# A nanobody against a bacterial Dabb family protein

Target, the Dabb family protein: MIRHIFIAPIKEGITEEKLNKEINLLKAMKDNIPEIMDLTIGKNTGWVGGENAVTMVVDLKDKEAFEAYMVHPYHVFINSINGTEDDCFVTSELYSAQIECEK

Starting nanobody: QVQLVESGGGLVQAGGSLRLSCAASGFTLDTFPVAWFRRAPGKEREFVAAVGPSGRRTYYADSVKGRFTISRDHAKNTVSLQMNSLRPEDTAVYYCAAFGHDTSSDSGGSFKSYWGQGTRVTVSA

The site was largely helical, running from target Glu64 to Ser80, with Leu94 and Ser96 nearby. The nanobody's CDR1 and CDR2 loops covered target Glu67, Met70 and Val71. Its framework aromatics Phe37, Phe47 and Trp115 lay over target Pro73, Val76 and Ser80, while CDR3 reached from target Asn79 to the strand at Ser96.

Residues are numbered sequentially along each chain, not by an antibody scheme. All structures and binding outcomes were predicted by computer, and none was measured.

## 1. Tyr59 to Trp

Swapping Tyr59 to Trp in CDR2 was predicted to impair binding. The tyrosine had rested against target Val71, His72 and Pro73, whereas the variant could not be placed reliably. The larger indole may have fitted that surface poorly, and Tyr59 stayed.

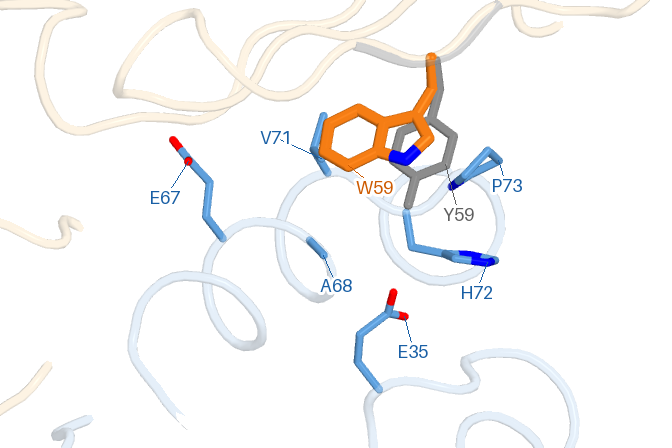
Tyr59 to Trp, overlaid on the earlier pose, with the old side chain gray, the new one orange and target residues, including Val71, His72 and Pro73, blue. Dashes in these pictures mark polar contacts in a single prediction; the text goes by what most predictions agree on, which may be fewer bonds.

## 2. Gly52 to Asn

Gly52 to Asn, also in CDR2, came out behind in the prediction and was dropped. Glycine had only grazed target Glu67 and Val71, and the variant's position was uncertain. There may have been little room for a side chain here.

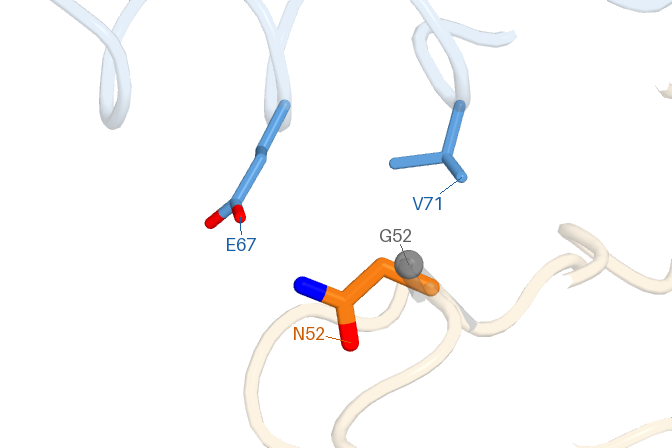
Gly52 to Asn, beside target Glu67 and Val71.

## 3. Gly52 to Arg, Pro53 to Leu, Gly108 to Trp

Combining Gly52 to Arg and Pro53 to Leu in CDR2 with Gly108 to Trp in CDR3 gave a large predicted loss. Pro53 had lain against target Glu67 and Met70, and Gly108 had skimmed target Tyr95. No dependable complex emerged. Added bulk was a plausible cause, but no single swap could be blamed, and none was kept.

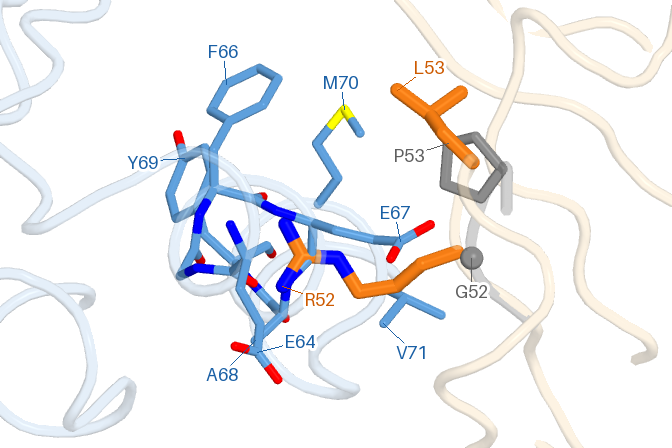
Gly52 to Arg and Pro53 to Leu, overlaid on the earlier pose beside target residues Glu64 through Val71.

## 4. Arg57 to Val

Arg57 to Val in CDR2 was predicted to improve binding, giving a new best design so far. Arginine had formed a salt bridge with target Glu64 and leaned on target Ala68 and Val71. Valine gave up the bridge, kept the other contacts and also met target Glu67. A compact nonpolar group probably suited this helix face better than a long, flexible, charged one.

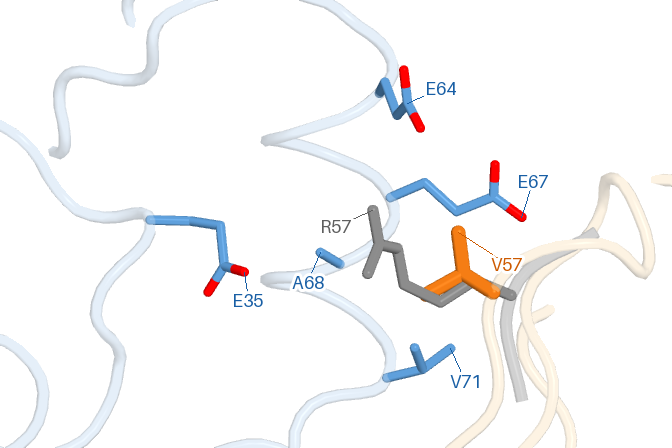
Arg57 to Val, with target Glu64, Glu67, Ala68 and Val71.

## 5. Tyr59 to Leu

With Tyr59 swapped to Leu, the nanobody was predicted to bind far more weakly, so tyrosine remained. No trustworthy arrangement replaced its contacts with target Val71, His72 and Pro73. Together with step 1, this suggested that the patch favored a flat ring of tyrosine's size over other hydrophobic shapes.

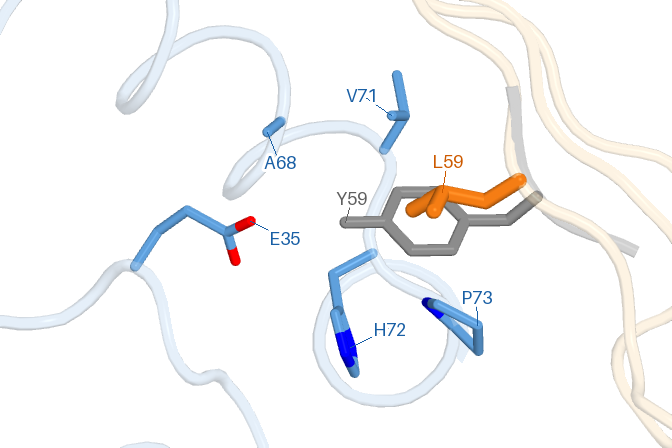
Tyr59 to Leu, facing target Val71, His72 and Pro73.

## 6. Phe99 to Leu

Phe99 to Leu in CDR3 left predicted binding essentially unchanged and was not adopted. Leucine still met target Val76 and Asn79 but no longer Ser80. The nanobody shifted, bringing its Ala50 against target Val71 and drawing its Phe111 off target Asn79. These changes may have cancelled out.

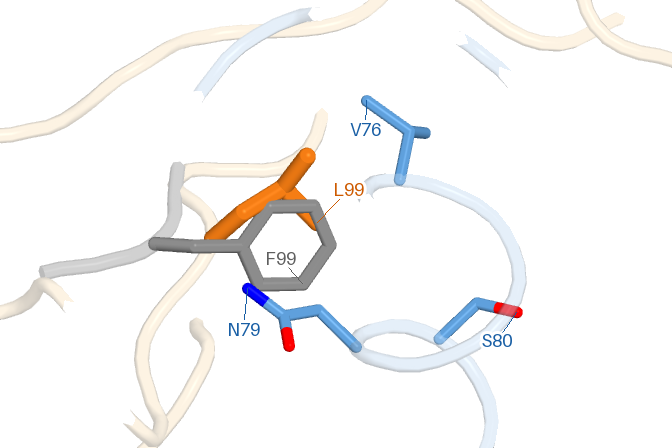
Phe99 to Leu, with target Val76, Asn79 and Ser80.

## 7. Gly109 to Met

Swapping Gly109 to Met in CDR3 made little difference to the prediction. Glycine had lightly brushed target Leu94, Tyr95 and Ser96, and methionine was just as loosely associated with target Ser92, Leu94 and Tyr95. The side chain apparently found no pocket to fill, and Gly109 was retained.

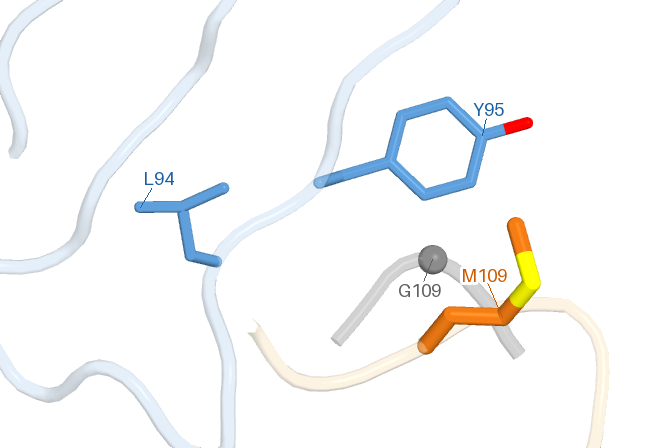
Gly109 to Met, near target Leu94 and Tyr95.

## 8. Phe111 to Gly

After Phe111 was swapped to Gly in CDR3, predicted binding was about the same. The ring had covered target Asn79, Asn82 and Leu94, while glycine scarcely reached target Thr91 and Leu94. The contacts did not explain why removing it cost so little. The best design so far kept Phe111.

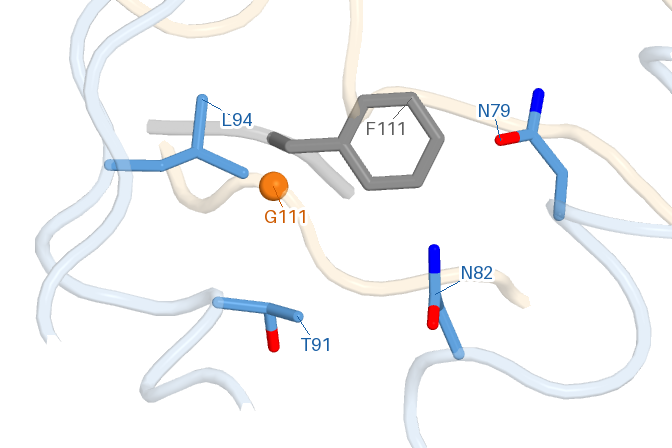
Phe111 to Gly, with target Asn79, Asn82, Thr91 and Leu94.

## 9. Ser54 to Glu, Val57 to Gly, Phe99 to Trp

Ser54 to Glu and Val57 to Gly in CDR2, joined by Phe99 to Trp in CDR3, came out far behind in the prediction and were discarded. The variant had no reliable placement. Ser54 had hydrogen-bonded to target Glu67, which a glutamate might repel. Glycine removed Val57's nonpolar surface, and tryptophan may have crowded the target helix near Asn79. These effects could not be separated.

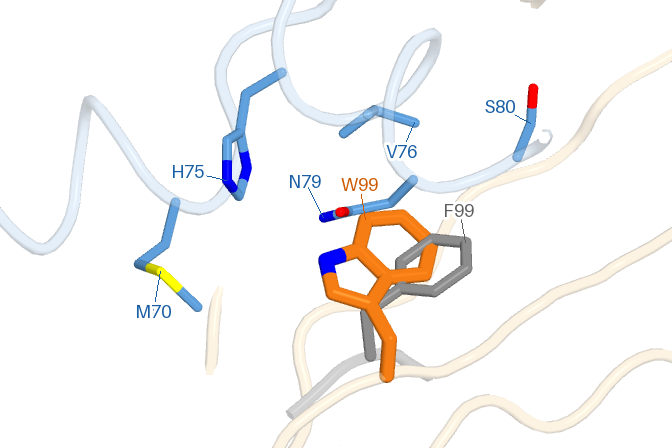
Phe99 to Trp, near target Val76, Asn79 and Ser80.

## 10. Ala50 to Ile

Ala50 to Ile in CDR2 sharply reduced predicted binding and was rejected. Alanine had made only glancing contact with target Val71 and Val76, and the variant yielded no convincing complex. Although both neighbors were hydrophobic, the gap was probably too narrow for a branched side chain.

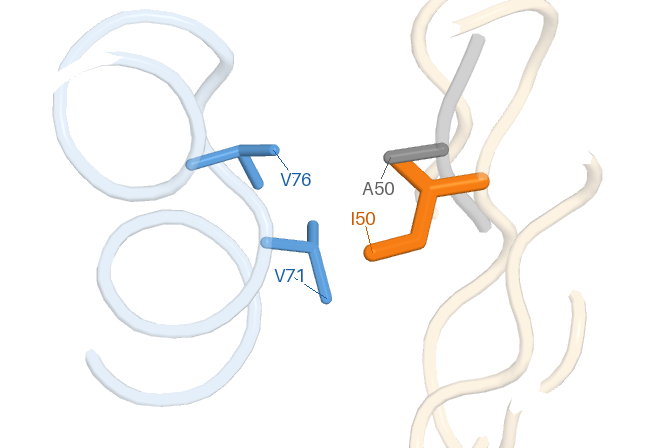
Ala50 to Ile, beside target Val71 and Val76.

## 11. Pro33 to Thr, Phe111 to Trp, Ser113 to Lys

Pro33 to Thr in CDR1, with Phe111 to Trp and Ser113 to Lys in CDR3, brought a predicted gain, and all were carried forward. Thr33 kept target Val71 but released Met70, while binder Ala50 settled against that same valine. Trp111 met target Asn79, Asn82 and Leu94, as phenylalanine had. Where serine had hardly reached target Asn82, Lys113 hydrogen-bonded to the target backbone at Ser80 and Asn82. This step alone could not apportion the credit.

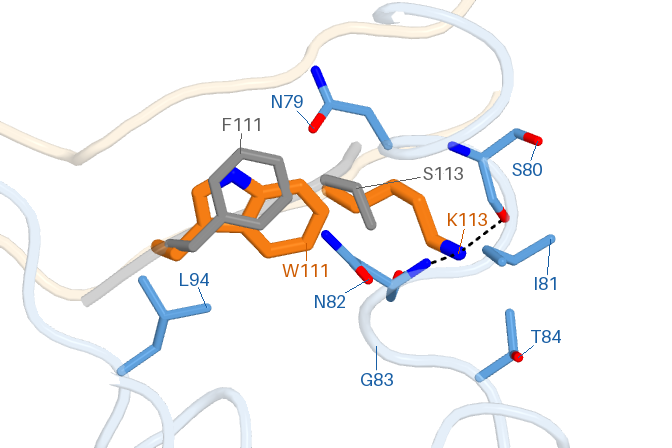
Phe111 to Trp and Ser113 to Lys, with target Asn79, Ser80, Asn82 and Leu94.

## 12. Lys113 to Ala

With Lys113 swapped to Ala, the nanobody was predicted to bind more tightly and became the best design so far. Lysine's hydrogen bonds disappeared, leaving alanine in faint contact with target Asn79 and Asn82. Elsewhere, binder Ser110 gained a hydrogen bond to the backbone of target Ser92. The smaller residue may have let CDR3 settle more favorably, and lysine's bonds were evidently dispensable.

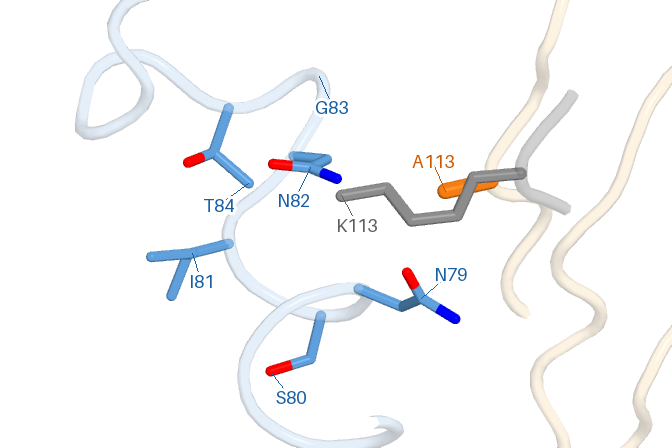
Lys113 to Ala, beside target Asn79, Ser80 and Asn82.

## 13. Thr33 to Pro

Returning Thr33 to Pro in CDR1 produced a large predicted loss, so threonine stayed. Proline touched target Met70 instead of Val71. Binder Ala50 also lost target Val71, although binder Phe37 gained target Ser80. This isolated swap supported a role for Thr33 in step 11, perhaps in seating the nanobody around target Val71.

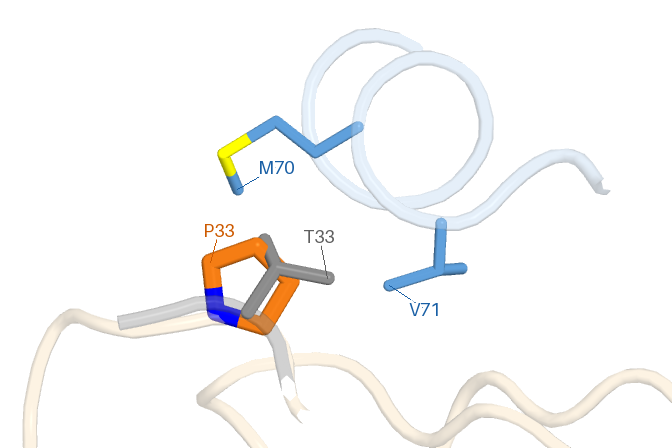
Thr33 to Pro, with target Met70 and Val71.

## 14. Phe99 to Leu

Phe99 to Leu, repeated in the updated design, was predicted to impair binding and was set aside. Phenylalanine had rested on target Asn79 and Ser80, but leucine reached only target Val76. Binder His101 and Ser110 lost their hydrogen bonds to the target, and binder Trp111 left target Asn79, though binder Ala113 gained target Ser80. Given the neutral result in step 6, the ring seemed to matter more once its surroundings had changed.

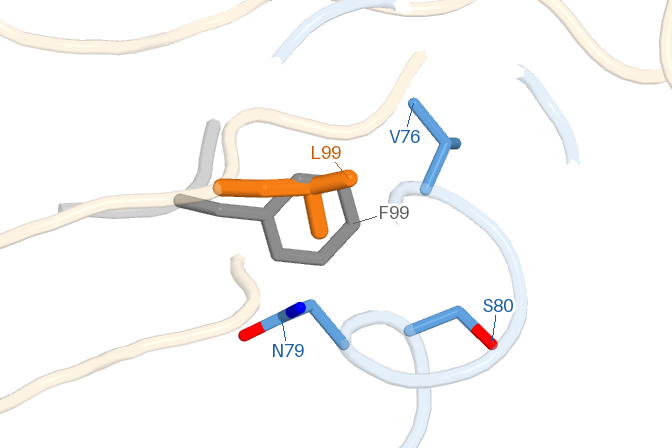
Phe99 to Leu, facing target Val76, Asn79 and Ser80.

## 15. Ser54 to Lys, Thr58 to Val, Trp111 to Leu

Ser54 to Lys and Thr58 to Val in CDR2, plus Trp111 to Leu in CDR3, greatly reduced predicted binding and were not kept. Lys54 lost serine's hydrogen bonding to target Glu67 and sat near the like charge of target Lys63. Binder Pro53 and Ala50 lost their packing, although binder Arg56 formed a salt bridge with target Glu67.

Val58 made no lasting contact from an already marginal position. Leu111 kept target Leu94 and made a backbone hydrogen bond with target Thr91, but left target Asn79 and Asn82. Disruption of CDR2 was a plausible cause, though no swap was isolated.

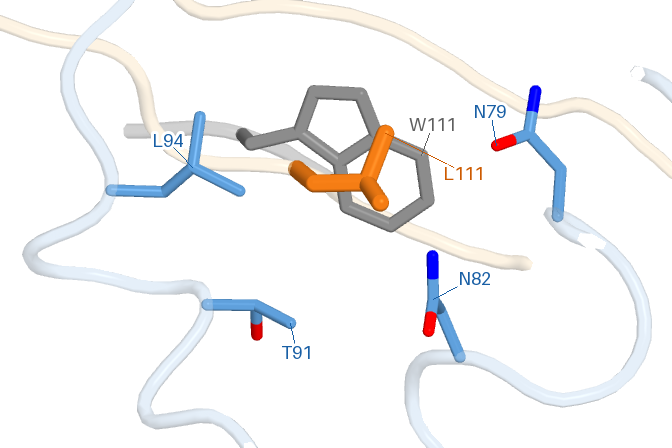
Trp111 to Leu, with target Asn79, Asn82, Thr91 and Leu94.

## 16. Phe99 to Trp, His101 to Tyr, Ala113 to Thr

The CDR3 swaps Phe99 to Trp, His101 to Tyr and Ala113 to Thr together came out far behind in the prediction and were dropped. Trp99 hydrogen-bonded to the backbone of target Asn79, and Tyr101 to that of target Ser96, while Thr113 remained peripheral. However, binder Ser110 lost its bond to target Ser92, and binder Trp111 lost target Asn79 and Asn82. The larger residues may have made their contacts at their neighbors' expense.

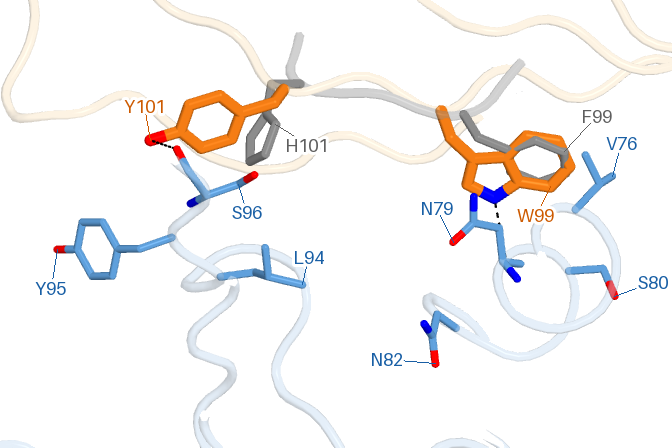
Phe99 to Trp and His101 to Tyr, with target Val76, Asn79, Tyr95 and Ser96.

## 17. Gly52 to Met, Phe99 to Ile, Ser110 to Arg

Gly52 to Met in CDR2, with Phe99 to Ile and Ser110 to Arg in CDR3, was predicted to impair binding severely. None was retained, and no credible pose was found. The swaps added bulk near target Glu67 and Val71, removed the ring beside target Asn79 and replaced the serine bonded to target Ser92. Any of these could have contributed.

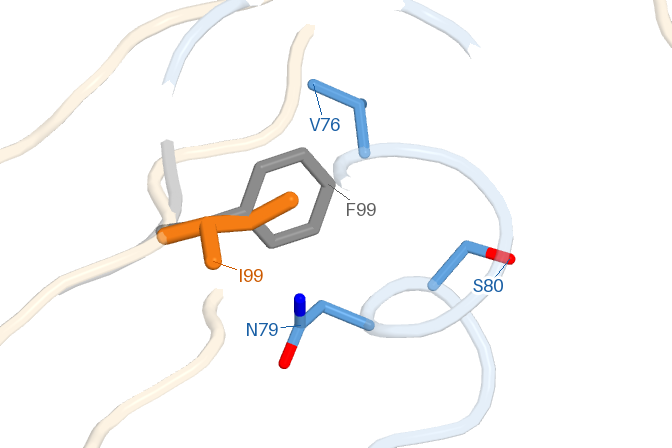
Phe99 to Ile, near target Val76, Asn79 and Ser80.

## 18. Ala50 to Tyr

Swapping Ala50 to Tyr in CDR2 led to a large predicted loss, and alanine remained. Its methyl group had nestled against target Val71, whereas the variant could not be positioned with confidence. As with isoleucine, lack of space was the likely reason.

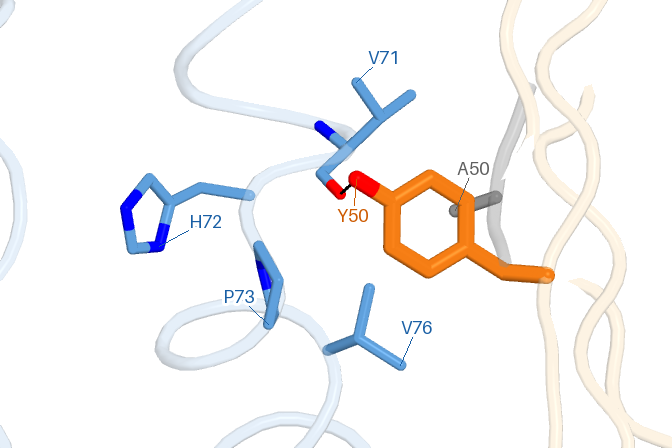
Ala50 to Tyr, with target Val71, His72, Pro73 and Val76.

## The resulting design

The best design overall came from step 12 and was far ahead of the start in the prediction, with a confidently modelled interface. Its net swaps were Pro33 to Thr, Arg57 to Val, Phe111 to Trp and Ser113 to Ala.

Final nanobody: QVQLVESGGGLVQAGGSLRLSCAASGFTLDTFTVAWFRRAPGKEREFVAAVGPSGRVTYYADSVKGRFTISRDHAKNTVSLQMNSLRPEDTAVYYCAAFGHDTSSDSGGSWKAYWGQGTRVTVSA

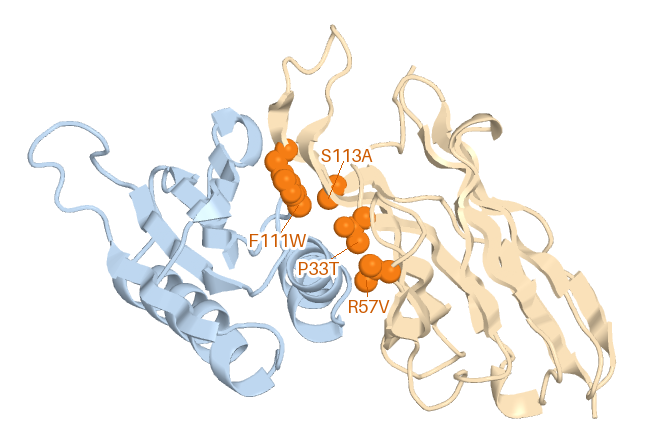
The whole final complex, with the target pale blue, the nanobody pale orange and side chains that differ from the start as orange spheres.

## What this target wants from a binder

Around target Glu67 through Pro73, the predictions favored a close fit: threonine over proline at binder position 33, valine over arginine at 57, and tyrosine over tryptophan or leucine at 59. Binder Ala50 and Gly52 were best left small. Binder Pro53 and Ser54 supplied packing and hydrogen bonding at target Glu67, though neither was varied alone. The framework aromatics, never varied, covered target Pro73, Val76 and Ser80.

In CDR3, the predictions favored phenylalanine at 99, against target Asn79 and Ser80, and alanine over lysine at 113. Binder His101 and Ser110 provided hydrogen bonds to target Ser96 and Ser92, respectively. Binder Trp111 made broad contact, but its own contribution remained uncertain.

The predictions argued against bulk at binder positions 50 and 52 and, more tentatively, against either charge at 54 or tryptophan at 99. Overall, they favored side chains that preserved their neighbors' fit over those that merely added a salt bridge or hydrogen bond.